# A minibinder against the protein component of ribonuclease P

The target, the ribonuclease P protein component from Bacteroidota, has this sequence: MRMGFGKNERLKSQKVLQSVFDNGKALTSYPLKFIYLPLPACKDSQSQVAVMVGKKKFKHAVKRNQIKRKIREAYRLNKHLIFNNIEGNYAFLILYIGDDLPSYETIESSVVSLINKFITVEKNENADS

The starting design is a 63-residue minibinder: DDEDDDEEFIEFLIPILRFLAQDGELDEEELEEAQRALEAAENGDPEPVKEFLGSLFDIDFPD

A model of the two together, with the target as the first chain:
């Protein structure tokens, strides 16, 4: 049957999306904070990611670049965990909140932990709804 | 013709700054600046939000 969903269902989904855009959600696994915002389901959108390192604690650009590179590499190697398990597209923000230069192993462990938390939270929200 | 591929992402910088202001990542002086930047964005000028976040963070967009 081609009787479709009414405009009411699209309006509800748009209101939910707008609410999440206004109040992005965060997950933490020290030394990283992971903030995510669902993207609207329009044309050919793709998930986007940004990596943020504070200048207050790390005044030298070389150190900030080292942190950013470790986060980028850890995300690149593990992002398939998100896209294999979660439908839809998101804007992700990965913020470094640590006080010291991290090892790559610390960064990767935190990235994997955050990805798993994100998947659990998003699957539970979809299952309850 | 357009180098503004990150223009879509600027729209997300506003809710990010709003979130940071509520999450406790900003001190009192930074909160005052954040509120002024957010007011400018509400009046149609998002540049202060971009400038303020850029002053506090290196932001990078990996592939």
């Amino acid at each position: 049957m081609r009787m479709g969903f009414g405009k009411n269902e699209r309006l509800k989904s748009q209101k939910v999306l707008q609410s999440v855009f206004d109040n992005g959600k965060a997950l933490t696994s020290y030394p990283l904070k992971f903030i995510y915002l669902p993207l609207p389901a329009c044309k050919d959108s793709q998930s986007q990611v940004a990596v943020m390192v504070g200048k207050k604690k790390f005044k030298h650009a070389v150190k900030r670049n080292q942190i950013k590179r470790k986060i980028r590499e850890a995300y690149r190697l593990n992002k398939h965990l998100i896209f294999n398990n979660i439908e839809g597209n998101y804007a992700f923000l990965i913020l470094y909140i640590g006080d010291d230069l991290p090892s790559y192993e610390t960064i990767e462990s935190s990235v994997v932990s955050l990805i798993n938390k994100f998947i659990t939270v998003e699957k539970n929200e979809n299952a309850d709804s | 013709d357009d180098e503004d591929d990150d223009e879509e992402f600027i729209e997300f910088l506003i809710p990010i700054l709003r979130f940071l202001a509520q999450d406790g990542e900003l001190d009192e002086e930074e909160l005052e600046e954040a509120q002024r930047a957010l007011e400018a964005a509400e009046n149609g000028d998002p540049e202060p939000v971009k400038e303020f976040l850029g002053s506090l963070f290196d932001i990078d967009f990996p592939d």

The site centres on the target's β-sheet, whose face exposes Ile35, Leu37, Ala50, Met52, Leu93 and Leu95, with Leu17, Val20 and Phe21 on a neighbouring helix. Around it lie the target's basic Lys33, Lys56, Arg64, Lys68 and Arg72. The binder lays its first helix across this face and pairs its C-terminal strand with the target strand carrying Val51 and Val53.

All structures and binding outcomes here come from a model, and none has been measured. Each trial is made on, and compared with, the best design so far, called the reference.

## The first helix and the C-terminal strand

Trial 1, Phe12→Leu + Glu30→Gln, is predicted to be neutral, so the starting design remains the reference. In the binder's first helix, Leu12 rests on target Ala91, whereas the phenylalanine lay on Leu37. In the second helix, uncharged Gln30 gives up the salt bridge to target Lys56, and binder Asp27 loses its bridge to that lysine too. Either these exposed ion pairs matter little or the leucine offsets their loss.

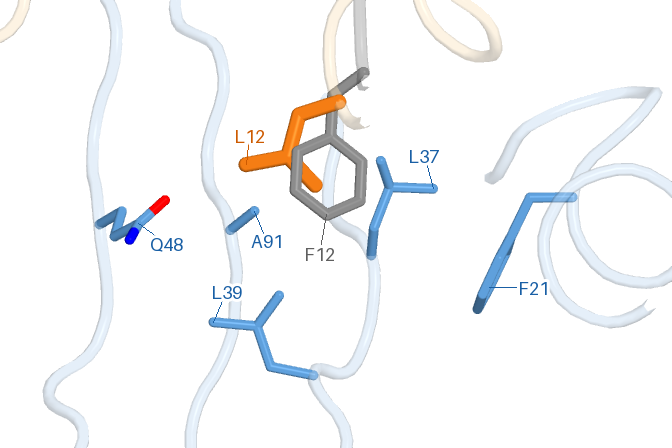
Phe12→Leu near target Leu37 and Ala91, with the old side chain in gray, the new one in orange and target residues in blue. Only one of the repeated predictions is pictured each time, with dashes for its possible hydrogen bonds; the text follows the consensus of the predictions, so the two can differ.

In trial 2, Phe57→Tyr + Pro62→Phe, predicted affinity rises, and both strand replacements enter the reference. Tyr57 keeps the ring's contacts with target Met52, Gly54 and Leu95 and adds Val53. Proline has no amide hydrogen to donate, whereas Phe62 makes a backbone hydrogen bond with target Val49 and extends the packing from Val49 and Arg72 to Val51 and Tyr75. Binder Asp60 also gains a salt bridge to target Lys68. Longer strand pairing is a plausible explanation, though the two replacements are not tested separately.

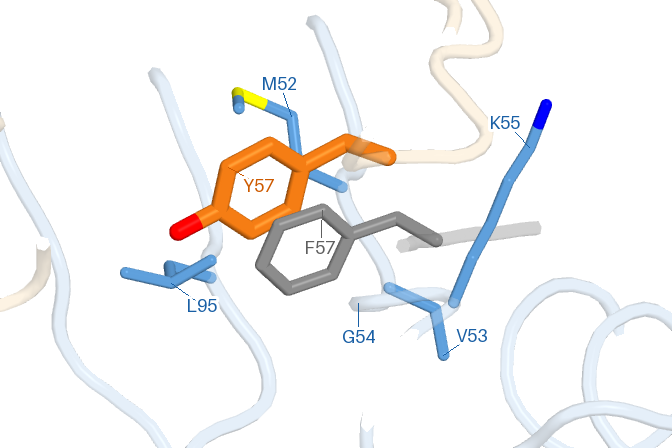
Phe57→Tyr beside target Met52, Val53, Gly54 and Leu95.

Trial 3, Phe12→Leu + Pro15→Val, ranks better and becomes the reference. Leu12 touches target Ala91, as Phe12 does by this stage. Val15 keeps the proline's contacts with target Leu17 and Phe21 and adds Val20 and Leu37, while binder Phe19 gains target Gly24, Lys25 and Leu37. Valine restores a backbone hydrogen-bond donor to the helix and suits this hydrophobic patch. It is the likelier contributor, but Leu12 had a different partner and background in trial 1, so credit remains shared.

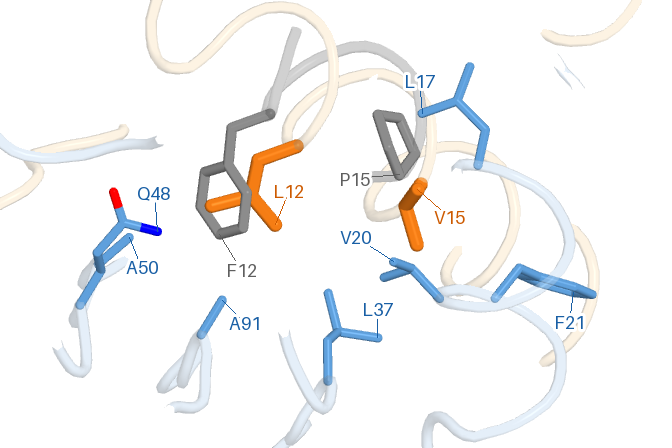
Pro15→Val and Phe12→Leu among target Leu17, Val20, Phe21, Leu37 and Ala91.

## Along the first helix

Trial 4, Phe19→Tyr + Asp60→Glu, ranks worse and is dropped. Tyr19 keeps target Ile35 but trades Phe21, Gly24, Lys25 and Leu37 for Ala26 and Lys33. Binder Glu25 also loses its contacts with target Lys33 and Leu95. On the strand, Glu60 retains the backbone bond to target Val51 and the salt bridges to Lys68 and Arg72, but no longer packs against Lys68. The larger rearrangement surrounds the tyrosine, whose hydroxyl may be awkward to accommodate in this pose.

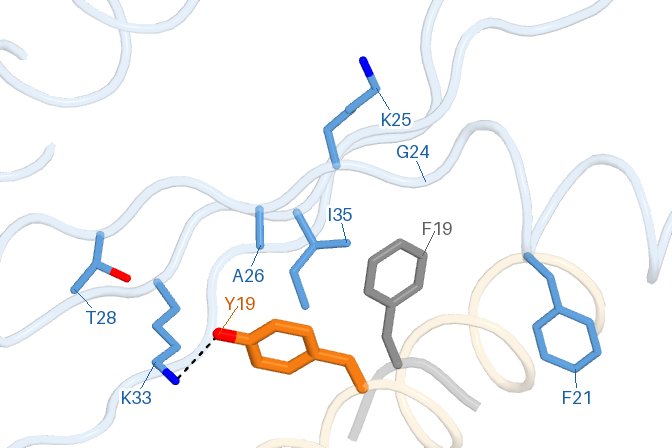
Phe19→Tyr with target Phe21, Gly24, Lys25, Ala26, Lys33 and Ile35.

With Arg18→Leu + Gln22→Pro, trial 5 is predicted to diminish binding sharply, and neither is kept. Leu18 lies on target Val20 instead of Phe21, and Pro22 loses the glutamine's faint contact with Phe21. The pose shifts, taking binder Leu12 off target Ala91 and binder Val15 off target Phe21. Proline probably distorts the first helix, although the leucine may share the blame.

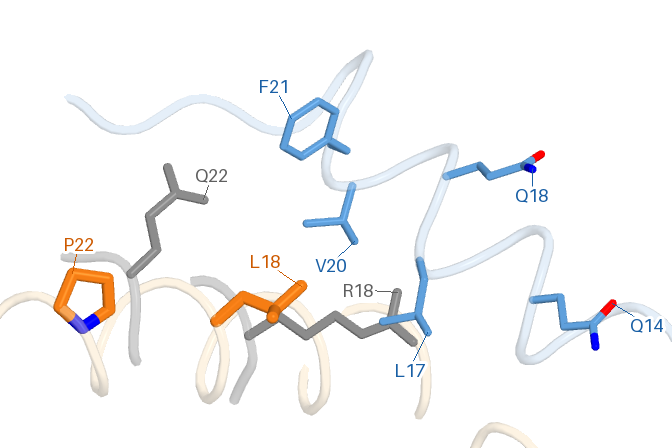
Arg18→Leu and Gln22→Pro near target Leu17, Val20 and Phe21.

Predicted affinity falls in trial 6, Glu11→Ala + Phe19→Tyr, leaving the reference unchanged. Ala11 touches target Val20, where the glutamate lay against Leu17. Tyr19 hydrogen-bonds to the backbone of target Gly24 and rests on Ala26, but abandons Phe21, Lys25, Ile35 and Leu37. The pose moves, and binder Glu25 again loses target Lys33 and Leu95. The new hydrogen bond seems not to repay the lost packing.

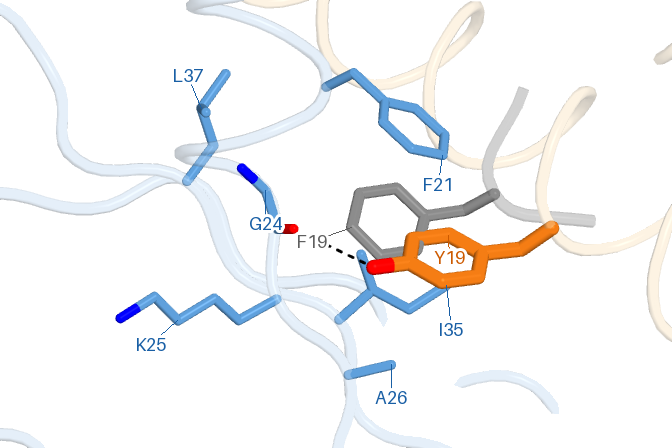
Phe19→Tyr near target Phe21, Gly24, Ala26, Ile35 and Leu37.

Trial 7, Glu8→Asp + Asp23→Glu, ranks about level with the reference and is set aside. Neither acid at binder position 8 holds a steady target contact. The longer Glu23 preserves the salt bridge to target Lys33 and also reaches Ala26, suggesting that either side-chain length can serve this lysine.

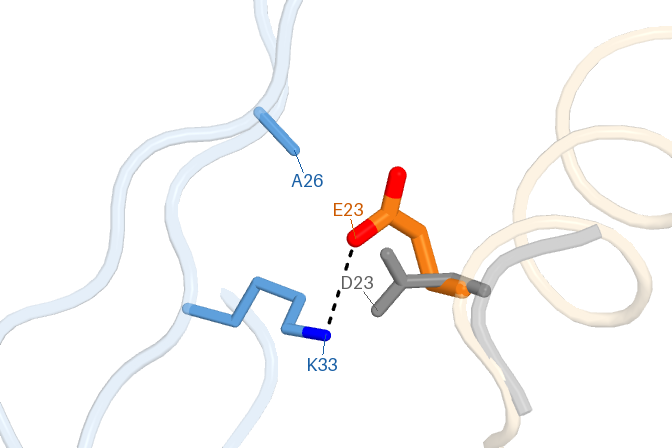
Asp23→Glu beside target Ala26 and Lys33.

Trial 8, Glu8→Ala + Ile16→Thr + Asp63→Asn, is predicted to boost binding, and all three are carried forward. Ala8 grazes target Leu37, Leu39 and Ala91, where the glutamate had no stable partner. Thr16, smaller than isoleucine but also β-branched, still sits on target Met52 and Leu93, and the terminal Asn63 remains only loosely in contact. The pose shifts: binder Leu12 gains target Ile35 and Phe92, while binder Val15 leaves target Phe21 and Leu37. Smaller side chains may let the helix settle differently on the sheet, but no one replacement can be singled out.

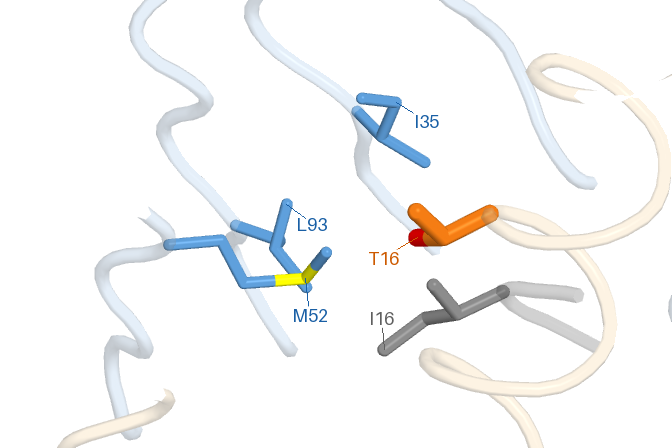
Ile16→Thr with target Ile35, Met52 and Leu93.

## The strand and the rim

Trial 9, Asp4→Glu + Tyr57→His, leaves predicted affinity essentially unchanged and is not adopted. Neither acid at binder position 4 engages the target steadily. His57 covers target Met52, Val53 and Gly54 but lacks the tyrosine's contact with Leu95, so a smaller ring appears to be tolerated.

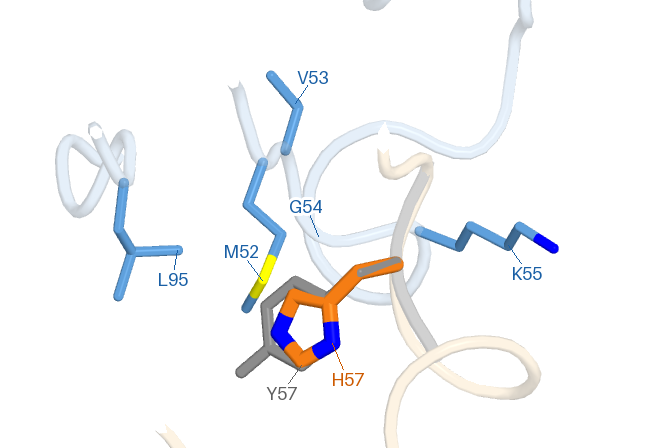
Tyr57→His beside target Met52, Val53, Gly54 and Leu95.

Trial 10, Asp5→Arg + Glu42→Ala, ranks higher and supplies the new reference. Near the binder's N-terminus, Arg5 packs against and hydrogen-bonds to target Gln48, which the aspartate only brushed, and binder Asp4 now reaches target Lys43. In the second helix, Ala42 keeps just light contact with target Ser13, Gln14 and Leu17, where the glutamate pressed on Leu17. Both the new contact at Gln48 and the removal of a charge beside a leucine could help.

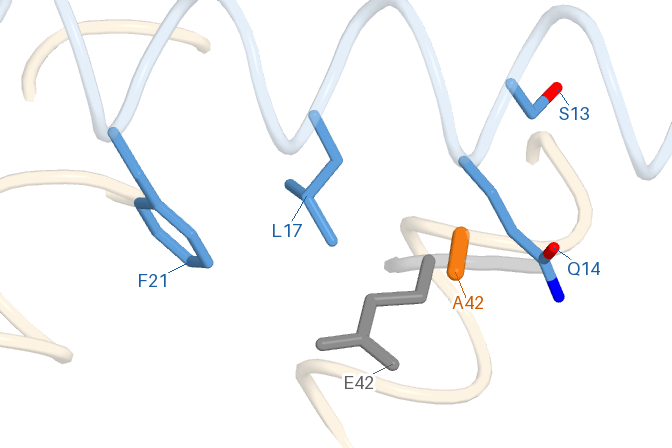
Glu42→Ala near target Ser13, Gln14, Leu17 and Phe21.

The predicted effect of trial 11, Phe19→Tyr + Glu39→Asp + Asp60→Glu, is neutral, and the reference stands. Tyr19 keeps target Lys25 and Ala26 but loses Gly24 and Ile35. Binder position 39 has no steady contact either way, and Glu60 preserves the backbone bond and salt bridges. Binder Arg5 loses its hydrogen bond to target Gln48. The same replacements at 19 and 60 ranked worse in trial 4, so their cost seems to depend on the surrounding design.

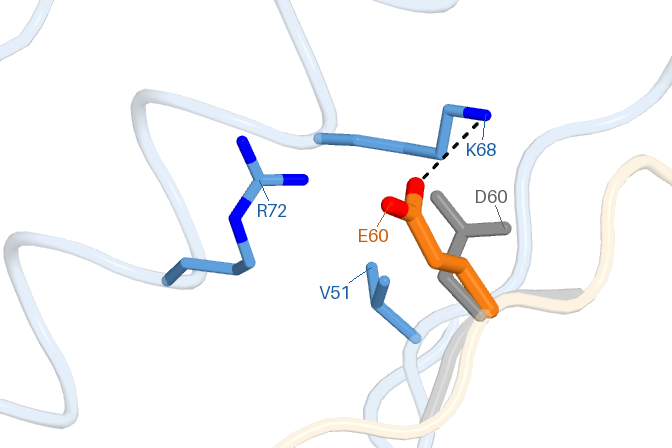
Asp60→Glu with target Val51, Lys68 and Arg72.

## The helical face and nearby loops

Trial 12, Ile14→Thr + Arg18→Met, ranks neither better nor worse and is not kept. Thr14 touches target Val20 in place of Leu17 and Phe21, while Met18 keeps Phe21 and picks up Leu17, perhaps compensating. Arginine is evidently not essential at binder position 18, which strengthens the suspicion of the proline in trial 5.

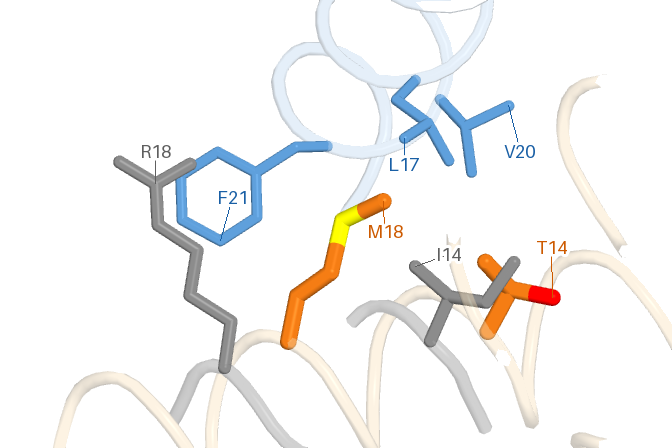
Arg18→Met and Ile14→Thr against target Leu17, Val20 and Phe21.

For trial 13, Phe19→Tyr + Glu25→Met, predicted affinity holds steady, as does the reference. Tyr19 hydrogen-bonds to the backbone of target Gly24 and stays on Lys25 and Ala26, but loses Ile35. In the loop after the first helix, Met25 packs against target Leu95 and Ile97, where the glutamate only skimmed Lys57. This hydrophobic contact brings no net gain alongside the tyrosine.

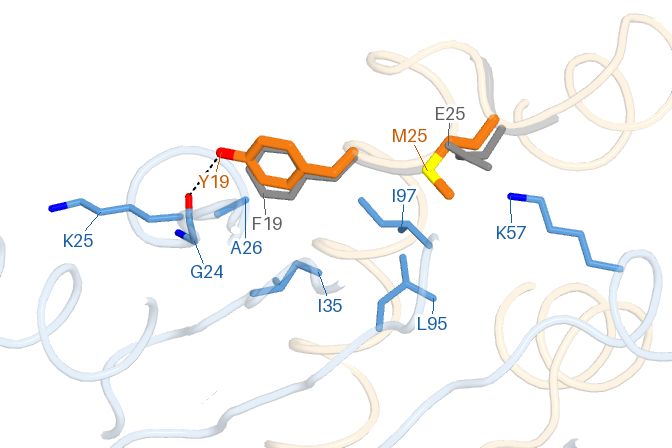
Phe19→Tyr and Glu25→Met with target Gly24, Lys25, Ala26, Leu95 and Ile97.

Trial 14, Phe19→Leu + Gly44→Ser, is predicted to be deleterious and is discarded. Leu19 retains only target Ile35, giving up Gly24, Lys25 and Ala26, and binder Val15 slips off target Ile35. Ser44 brushes target Ser13 from a loop where glycine had no steady contact. Leucine probably cannot cover the surface that a flat ring does, though losing the loop's glycine could also carry a cost.

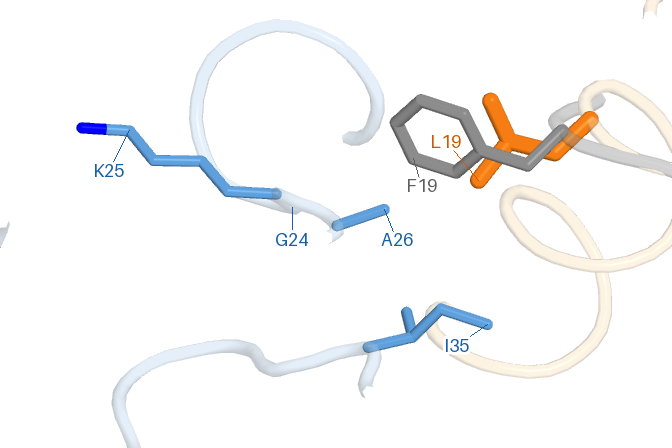
Phe19→Leu with target Gly24, Lys25, Ala26 and Ile35.

Trial 15, Gly54→Ser + Asp60→Glu, ranks much like the reference, which is retained. Ser54, in the binder's third helix, makes the same backbone hydrogen bond to target Lys55 as the glycine. Glu60 again holds target Val51, Lys68 and Arg72 while losing the packing on Lys68. With the main polar interactions preserved, little change is unsurprising.

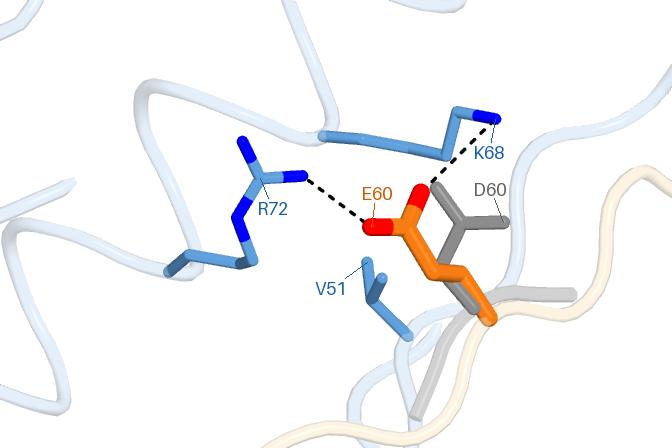
Asp60→Glu beside target Val51, Lys68 and Arg72.

Trial 16, Glu25→Arg + Glu30→Pro, ranks lower and is dropped. Arg25 touches target Ile97 but brings a positive charge close to Lys57. Pro30 loses the salt bridge to target Lys56 and puts a proline in the second helix. Since that bridge was lost without a net penalty in trial 1, repulsion or helix strain is the likelier cause.

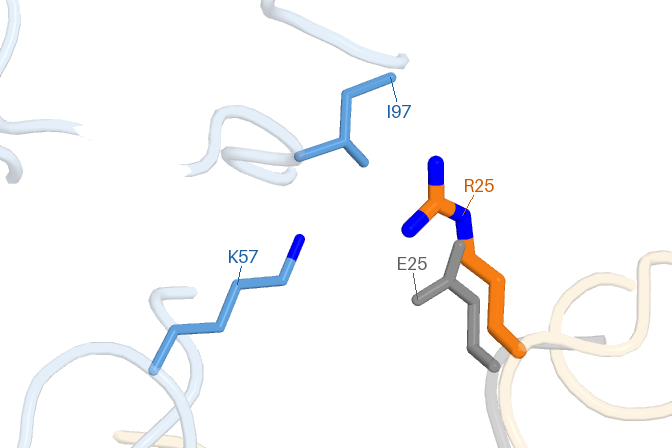
Glu25→Arg near target Lys57 and Ile97.

Trial 17, Glu11→Tyr + Phe61→Val, is predicted to make little difference and is not adopted. Tyr11 keeps target Val20 and exchanges Leu37 for Val16. On the strand, Val61 only skims target Val49 and Ala50, whereas the phenylalanine packed on Ala50. The contacts do not reveal whether both replacements are harmless or whether they cancel.

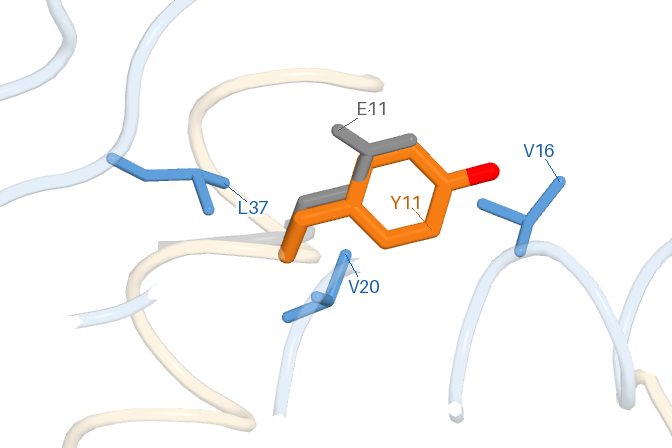
Glu11→Tyr near target Val16, Val20 and Leu37.

## The complete interface

The best design is the one from trial 10: DDEDRDEAFIELLIVTLRFLAQDGELDEEELEEAQRALEAAANGDPEPVKEFLGSLYDIDFFN

It carries Asp5→Arg + Glu8→Ala + Phe12→Leu + Pro15→Val + Ile16→Thr + Glu42→Ala + Phe57→Tyr + Pro62→Phe + Asp63→Asn. It ranks far better than the starting design, and its interface is predicted with confidence.

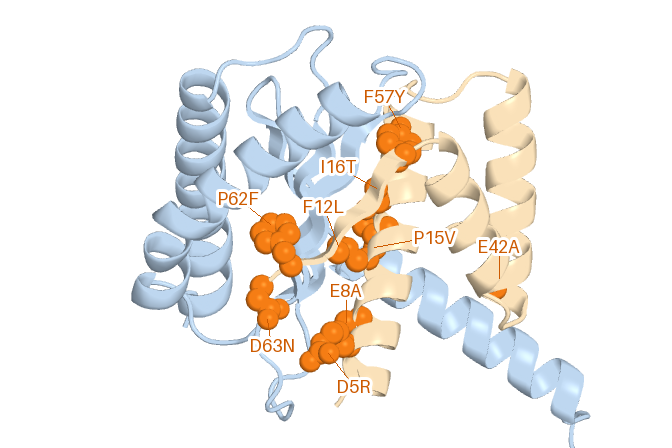
The final complex, with the target in pale blue, the binder in pale orange and side chains that differ from the start as orange spheres.

## What this target wants

The predictions favor a binder strand that pairs with target Val49, Val51 and Val53, preceded by backbone bonds to Lys55. Along it, they favor a ring at binder position 57 over target Met52 and Gly54, and acids at 58 and 60 facing target Arg64, Lys68 and Arg72. At binder position 62, phenylalanine both continues the pairing and reaches target Tyr75.

On the first helix, the favored set is compact: Ala8, Leu12, Val15 and Thr16 over the target's hydrophobic sheet face and Val20. Phenylalanine is the preferred residue at binder position 19, spanning target Gly24 to Ala26 and Ile35. Designs with tyrosine there are at best neutral, and the one with leucine ranks worse. Either acid at binder position 23 can meet target Lys33. Arg5 and Ala42 are favored as a pair, although the Arg5 hydrogen bond to target Gln48 disappears in several neutral trials and seems dispensable.

The predictions argue against proline in the binder's helices or pairing strand, and against positive charge beside target Lys57. Because the replacements were all made in combination, these preferences are firmer for the sets tested than for any single residue.